Target, a DUF5615 domain-containing protein: MRFLLDENFPLGLIRALQSDGLAADHIITLGWRGASDKRIRERLQDAQIVFFTQDDDFLFGETVAAVVVLSRVRQSRTLKERIEIWRKAGRDLAQTSGVERLFELTDEGVLLPWQDAPSRS

Starting binder, a nanobody (VHH): QVQLVESGGGLVQPGRSLRLSCAASGYTYSPLIMAWYRQAPGKQRELVASILKTGKTKYADSVKGRFTISRDNGKNTVYLQMNSLKPEDTAVYYCNVRWSNYWGQGTQVTVSS

Computed backbone of the complex, before any changes:
Amino acid sequence: MRFLLDENFPLGLIRALQSDGLAADHIITLGWRGASDKRIRERLQDAQIVFFTQDDDFLFGETVAAVVVLSRVRQSRTLKERIEIWRKAGRDLAQTSGVERLFELTDEGVLLPWQDAPSRS
Amino acid sequence: QVQLVESGGGLVQPGRSLRLSCAASGYTYSPLIMAWYRQAPGKQRELVASILKTGKTKYADSVKGRFTISRDNGKNTVYLQMNSLKPEDTAVYYCNVRWSNYWGQGTQVTVSS
Repeated sequence: MRFLLDENFPLGLIRALQSDGLAADHIITLGWRGASDKRIRERLQDAQIVFFTQDDDFLFGETVAAVVVLSRVRQSRTLKERIEIWRKAGRDLAQTSGVERLFELTDEGVLLPWQDAPSRS
Repeated sequence: QVQLVESGGGLVQPGRSLRLSCAASGYTYSPLIMAWYRQAPGKQRELVASILKTGKTKYADSVKGRFTISRDNGKNTVYLQMNSLKPEDTAVYYCNVRWSNYWGQGTQVTVSS
């Protein structure tokens, strides 16, 4: 499992995730500032990736193999508050054993999966 | 368990309107994105319209300005208002929770004189 942070996330989140033992990259530190959706989606064909984005428009495009997390954490929060919310979400996702490929992360830090809840019946 | 049920299809003359509905059940939370697809005989299934939980929409060029997607998050229902229908709109219409494999059974729309 490796986290990829969209360019609008603070760079300090990389270090915060790494301090929790989580592998993380950022669009800017990969040298992909302003990269096309196509280039980003090609990277996201790796199912080991968890992609953090704040862009709703990403969901209209083609699905990817990576897990996608759409963050709703408000920009009016302090940097420290936002990093702690995203850091906790990263830890929670690392402990998840489900097959969900799309999550909404609420401003309160709750991961809402888009799964069916299939019973075995 | 997840279930999607489409309704509102029928046979109509060109230029008329139809309103499709899709009731989604078995979800604990409102789906983040819902869509309508259509499949004409011998054709591939194509995306018609998508709507986010926030209400933001996107349309296929062939239906833009004629079709309107909407949703009621309290009822987990998505709608497709189809105005100015043309014979080329004839297809089975399916609703789908995007980024998942849940599909309805479809509802037939036939536009002919």

The site centres on a hydrophobic patch formed by target Leu59, Phe60, Leu70 and Leu102, with the acidic Asp56, Asp57 and Glu104 alongside. Binder Leu32 and Ile33 in CDR1, Leu52 in CDR2 and Trp99 in CDR3 cover the patch. Binder Lys53 and Lys56 form salt bridges to target Glu104 and Asp57, and binder Arg98 hydrogen-bonds to the target backbone from Leu59 to Gly61.

Numbering is sequential along each chain and follows no antibody scheme. All structures and binding outcomes here are predictions, with no measurements behind them. Each round mutates the template, meaning the best design so far, and is compared with it.

## Round 1: Y29F and L52Y

Y29F and L52Y together likely make a much poorer binder than the template. In CDR1, Phe29 keeps the tyrosine's contact with target Leu112 and adds Pro113 and Gln115. In CDR2, Tyr52 stays against target Leu59 and Phe60, trades Asp56 for Leu70 and hydrogen-bonds to Glu104.

Binder Lys56 gains a salt bridge to target Asp56, but binder Leu32 loses target Leu59. The larger ring at 52 may disturb the central packing, although this round cannot separate the mutations. Neither is kept.

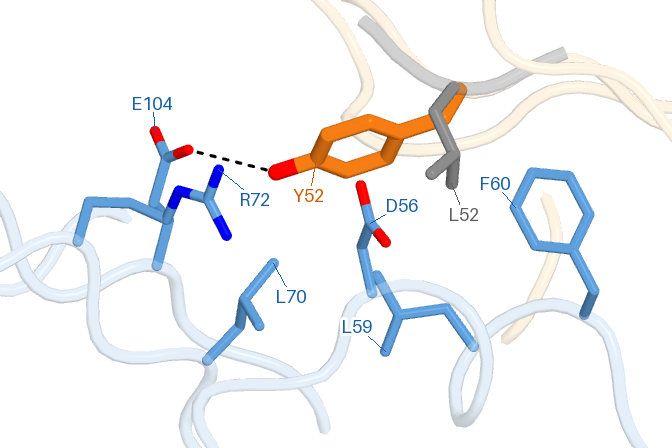
L52Y, with the old side chain in gray, the new one in orange, and target residues including Asp56, Leu59, Phe60 and Glu104 in blue. These views use one predicted model apiece and draw its polar contacts as dashes; only those that persist from model to model count as bonds in the text.

## Round 2: W99L

For W99L, predicted binding to the target is far lower. Trp99 in CDR3 lies against target Phe58, Leu59, Thr63, Val64, Val68 and Leu102, and hydrogen-bonds to the Leu59 backbone. Leucine retains only Thr63 and Leu102 and picks up target Trp114, while binder Leu32 loses target Leu59.

A small, branched side chain probably fills this space less well than a flat ring. New peripheral contacts with target Gln115 and Pro118 do not compensate, and Trp99 stays.

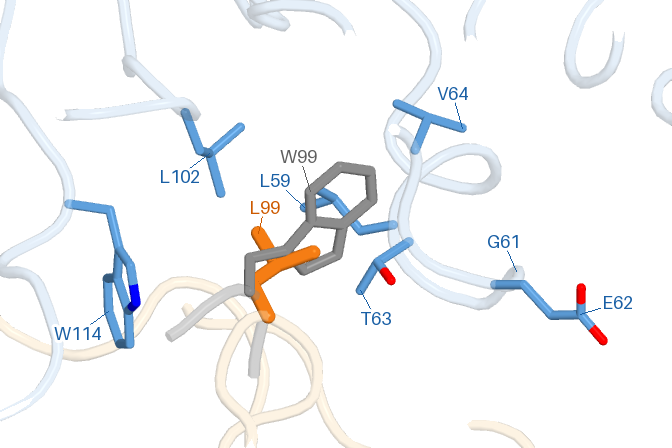
W99L among target Leu59, Thr63, Val64, Leu102 and Trp114.

## Round 3: S50D and Y102R

With S50D and Y102R applied, binding is predicted to be roughly maintained. Asp50 in CDR2 touches target Phe60 as the serine does. In CDR3, Tyr102 only grazes target Pro118, whereas Arg102 forms a salt bridge to target Asp116.

An ion pair at the rim may be worth little because water competes for both charges, or the mutations may offset each other. The template is unchanged.

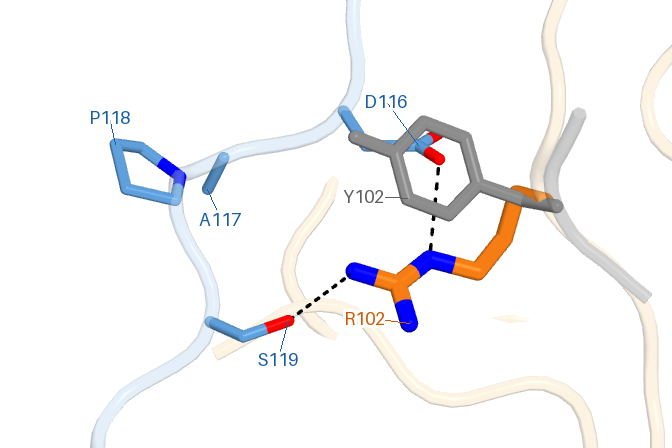
Y102R beside the target stretch from Asp116 to Ser119.

## Round 4: L32I

L32I leaves the binder likely on par with the template. Leu32 in CDR1 reaches target Leu59, Leu70, Leu102 and Glu104. Isoleucine, which branches closer to the backbone, keeps only Leu102 and Glu104, and binder Arg98 loses its hydrogen bond to target Leu59.

Similar size and hydrophobicity seem to be enough here despite the thinner contacts. There is no gain, so Leu32 stays.

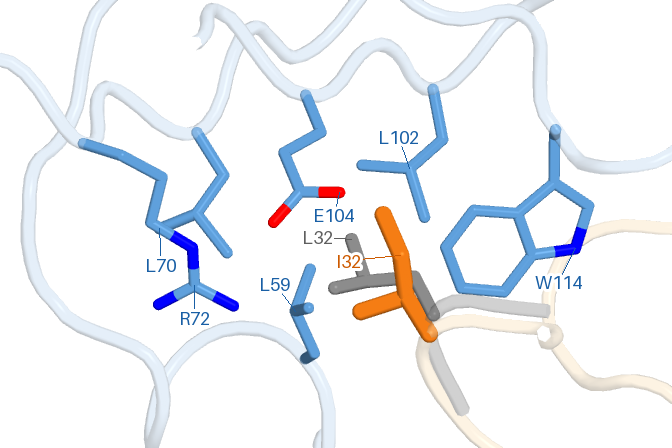
L32I with target Leu59, Leu70, Leu102 and Glu104.

## Round 5: W99F

For W99F, predicted binding to the target is higher. Phe99 keeps target Leu59, Thr63 and Leu102, but gives up Phe58, Val64, Val68 and the hydrogen bond to Leu59. Its backbone now hydrogen-bonds to target Arg101.

Unlike leucine in round 2, phenylalanine preserves both an aromatic face and the contact with target Leu59. Its smaller ring may also let CDR3 settle more comfortably than tryptophan allows. This design becomes the template.

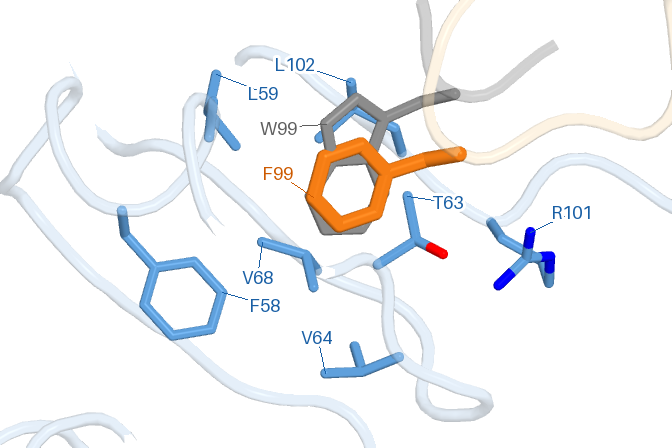
W99F with target Phe58, Leu59, Thr63, Val64, Val68, Arg101 and Leu102.

## Round 6: L52Y

With L52Y applied alone, binding is expected to be greatly reduced. Binder Leu52 sits against target Asp56, Leu59 and Phe60. The variant cannot be placed reliably on the target, so its contacts offer no explanation.

A long, polar-tipped ring may simply be too large for the space. L52Y needs no help from Y29F to do harm in this template, and it is dropped.

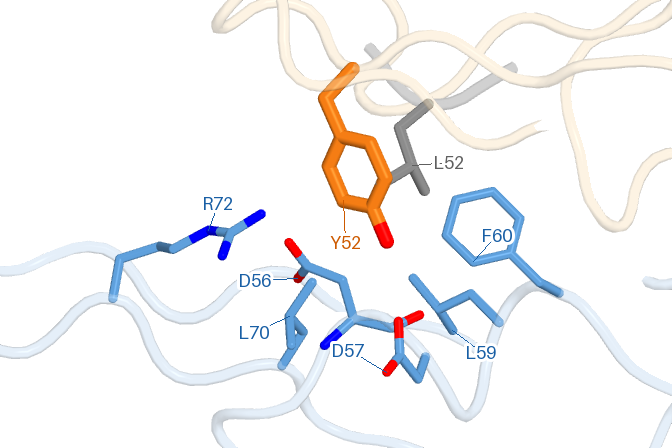
L52Y near target Asp56, Asp57, Leu59 and Phe60.

## Round 7: S100W

S100W likely gives a much poorer binder than the template. Ser100 in CDR3 only brushes target Arg101. Tryptophan instead lies against target Trp114, and the nanobody shifts position.

Hydrogen bonds appear from binder Thr54 to target Asp56 and between the backbones of binder Phe99 and target Asp116. However, binder Leu32 leaves target Leu70 and Leu102 for Trp114, and binder Tyr29 loses target Pro113. The bulky ring appears to draw the binder away from the hydrophobic patch, and it is not kept.

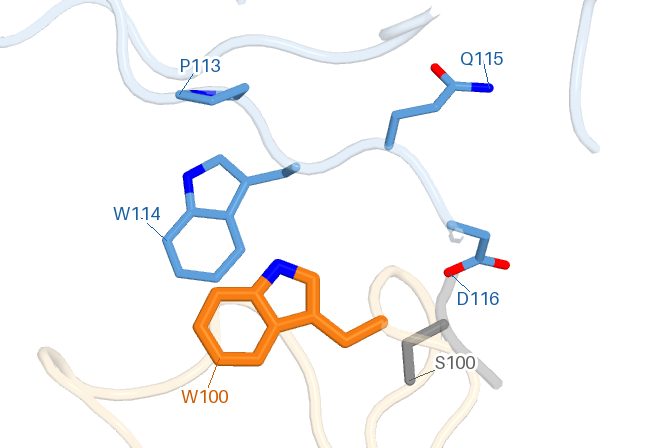
S100W with target Pro113 to Asp116, the old binder superimposed on the new pose.

## Round 8: L52F

For L52F, computed binding to the target is far lower. Phe52 touches the same target residues as leucine, namely Asp56, Leu59 and Phe60, and binder Tyr27 gains a contact with target Gln115. These contacts do not account for the drop.

Since phenylalanine and tyrosine both fare badly, ring size or shape is a more plausible cause than the tyrosine hydroxyl. Leu52 stays.

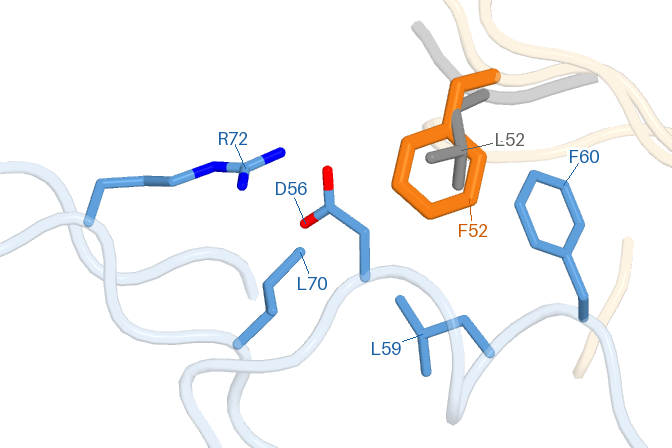
L52F with target Asp56, Leu59, Phe60, Leu70 and Arg72.

## Round 9: Y102R

With Y102R applied alone, predicted binding is sharply reduced. Binder Tyr102 has no lasting contact in this template, and arginine again pairs with target Asp116. Binder Thr28 gains hydrogen bonds to target Gln115 and binder Val97 meets target Trp114, but binder Leu32 loses target Leu59 and Leu70.

Rim contacts seem to come at the expense of central packing. The neutral design in round 3 has both Asp50 and Trp99, so either could explain the difference. Tyr102 is retained.

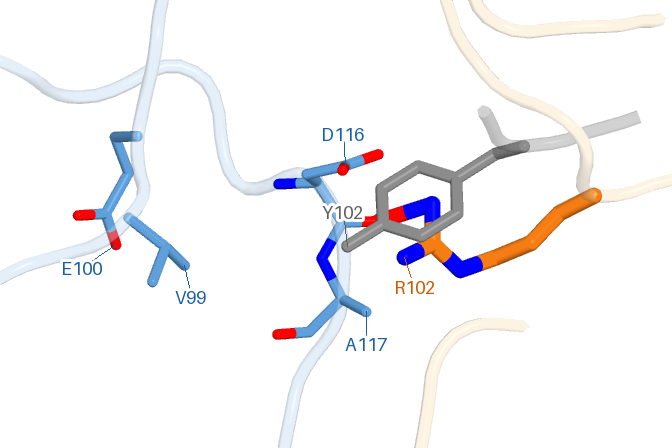
Y102R near target Val99, Glu100, Asp116 and Ala117.

## Round 10: L32N

L32N likely makes a far poorer binder than the template. Binder Leu32 contacts target Leu59, Leu70, Leu102 and Glu104, while the asparagine variant has no dependable placement.

Asparagine is close to leucine in size, but burying its amide among leucines would cost hydrogen bonds to water. Together with the tolerated isoleucine, this suggests that position 32 needs a hydrophobic side chain. The mutation is discarded.

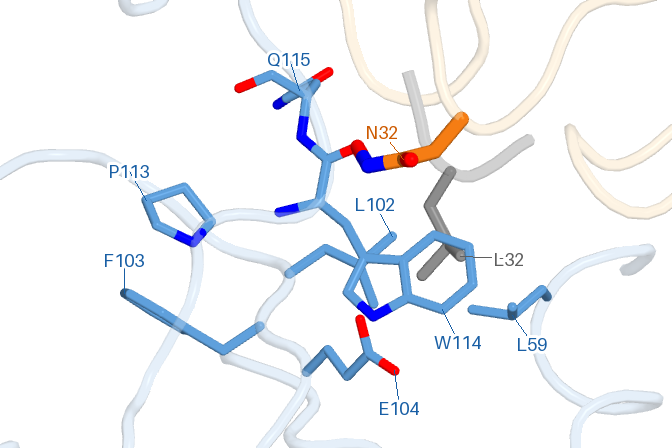
L32N with target Leu59, Leu102, Phe103, Glu104 and Trp114.

## Round 11: Y29L

For Y29L, modelled binding to the target is much lower. In this template, Tyr29 in CDR1 rests on target Pro113, a common pairing of an aromatic ring with proline.

The position of the leucine variant is too uncertain to read contacts from. The tyrosine may matter for that pairing or for the shape of CDR1, and it stays.

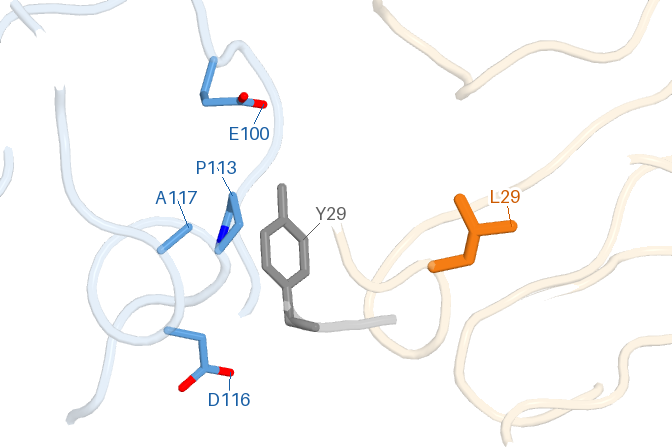
Y29L near target Glu100, Pro113 and Asp116, the variant superimposed on the earlier design's pose.

## Round 12: Y29F and R98G

With Y29F and R98G applied, binding is predicted to fall steeply. Arg98 in CDR3 hydrogen-bonds to the backbone of target Leu59, Phe60 and Gly61, whereas glycine merely skims target Gln115. The binder moves, with Phe29 leaving target Pro113 for Trp114, which binder Pro31 also meets.

Removing the arginine plausibly takes away an anchor and loosens the loop, but Y29F may share the blame. Neither mutation goes forward.

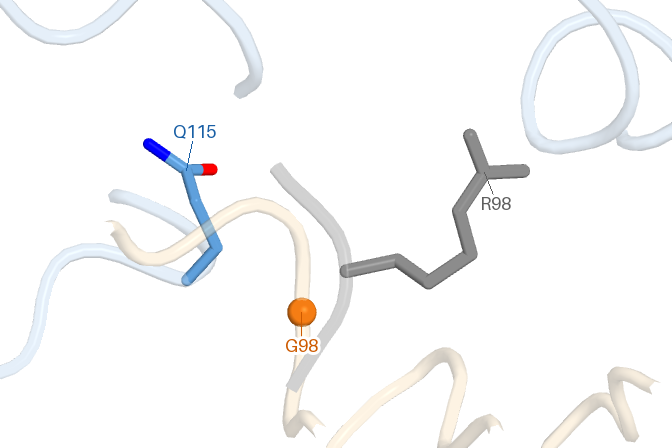
R98G beside target Gln115, the old binder superimposed on the new pose.

## Round 13: T57P and S100T

T57P and S100T together likely make a better binder than the template. Position 57 in CDR2 has only glancing contact with target Phe60, as either threonine or proline. In CDR3, Ser100 brushes target Arg101, while Thr100 has no consistent partner.

Direct contacts do not explain the gain. Proline and the branched threonine both restrict backbone motion and might steady their loops, but neither can be credited alone. Both enter the template.

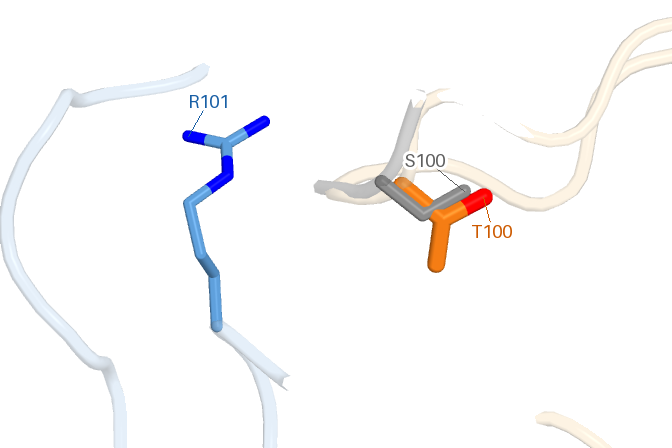
S100T beside target Arg101.

## Round 14: Y27T and N101D

For Y27T with N101D, predicted binding to the target is about steady. Tyr27 in CDR1 has no persistent contact in this template, whereas Thr27 touches target Trp114 and hydrogen-bonds to Asp116. Binder position 101 in CDR3 makes no regular contact before or after.

As in round 3, added contacts at this rim bring no evident benefit. The template stays as it is.

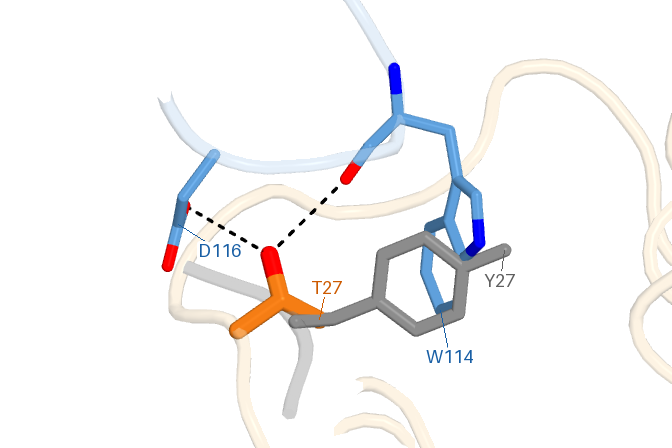
Y27T with target Trp114 and Asp116.

## Round 15: Y29F and L32W

With Y29F and L32W applied, binding is expected to be much reduced. In the template, binder Tyr29 meets target Pro113, and binder Leu32 fits among target Leu59, Leu70, Leu102 and Glu104. No trustworthy arrangement emerges for the variant.

Tryptophan may overfill a space suited to leucine, though its effect cannot be separated from that of Y29F. Both are dropped.

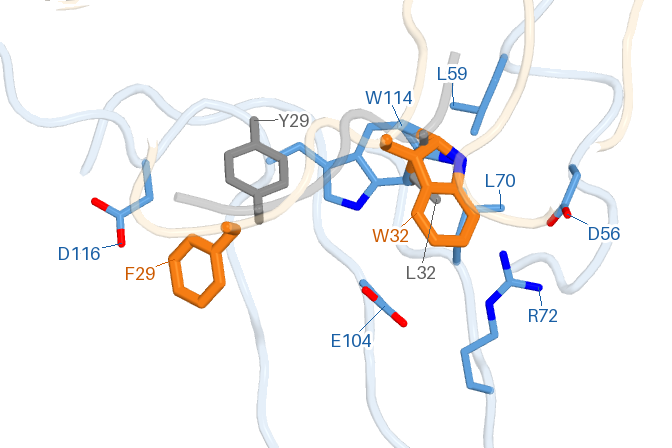
L32W and Y29F with target Leu59, Leu70, Glu104, Trp114 and Asp116.

## Round 16: T28K and T100D

T28K and T100D likely yield a much poorer binder than the template. Thr28 in CDR1 touches and hydrogen-bonds to target Asp116, but lysine makes no lasting contact despite its complementary charge. Binder Asp100, replacing an unengaged threonine, brings a negative charge close to that same aspartate.

Binder Leu32 also trades target Leu70 for Trp114. The lost hydrogen bond, charge repulsion and altered packing could all contribute, and neither mutation is kept.

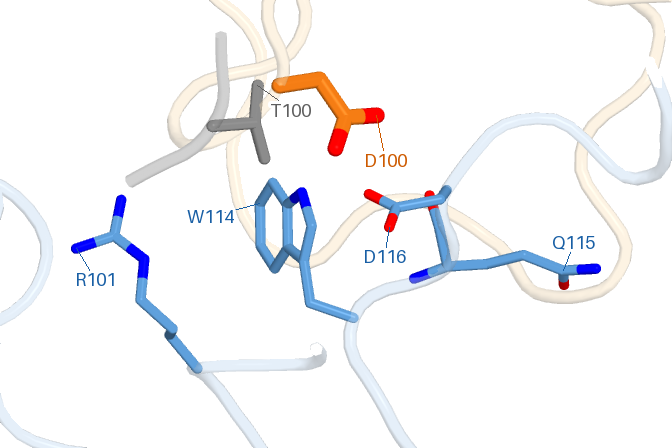
T100D with target Arg101, Trp114, Gln115 and Asp116.

## Round 17: Y29F

For Y29F alone, predicted binding to the target is far lower. Phe29 keeps the tyrosine's contact with target Pro113 and adds Leu112 and Trp114, so the loss is not evident from the contacts.

The missing hydroxyl may help orient the ring or hold CDR1 in shape, a role leucine could not fill either. Y29F could therefore contribute to the losses in rounds 1, 12 and 15. Tyr29 stays.

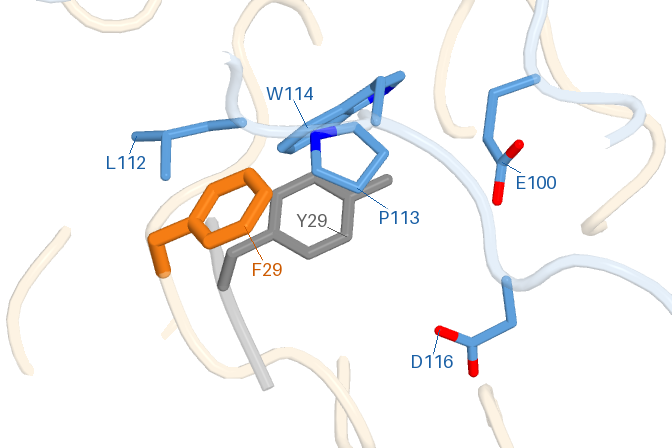
Y29F with target Leu112, Pro113, Trp114 and Asp116.

## The resulting design

The best design comes from round 13 and carries T57P, W99F and S100T. It is predicted to bind far better than the starting nanobody, and its interface is modelled with confidence.

Its sequence: QVQLVESGGGLVQPGRSLRLSCAASGYTYSPLIMAWYRQAPGKQRELVASILKTGKPKYADSVKGRFTISRDNGKNTVYLQMNSLKPEDTAVYYCNVRFTNYWGQGTQVTVSS

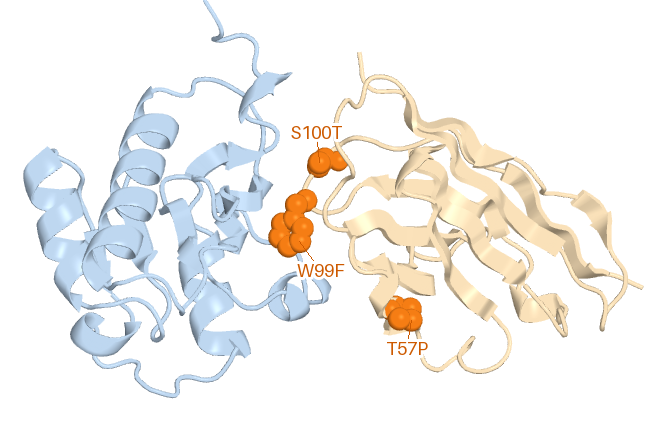
The whole complex, with the target in pale blue, the binder in pale orange and the side chains changed by T57P, W99F and S100T as orange spheres.

## What the target wants

The predictions favor closely fitted hydrophobic side chains over target Leu59, Phe60, Leu70 and Leu102. On the binder, that means leucine or isoleucine at 32, leucine at 52 and an aromatic ring at 99, preferably phenylalanine. Binder Ile33, Ser50 and Lys58 add cover over target Phe60.

Around this core, the favored design keeps binder Arg98 on the target backbone, and binder Lys53 and Lys56 paired with target Glu104 and Asp57, although none of these is tested alone. At the rim, it keeps binder Tyr29, hydroxyl included, on target Pro113 and binder Thr28 on target Asp116. Binder Pro57 and Thr100 are favored as a pair despite making little contact.

The predictions disfavor aromatic rings at binder position 52, asparagine at 32, leucine at 99, phenylalanine or leucine at 29, and tryptophan at 100. Binder Arg102 is also disfavored as a single change alongside Phe99. Binder Trp32, Gly98, Lys28 and Asp100 are suspect, but appear only in paired mutations. Extra contacts with target Trp114 to Asp116 bring no predicted gain, and designs that acquire them while binder Leu32 loses part of its hold on the hydrophobic patch fare much worse.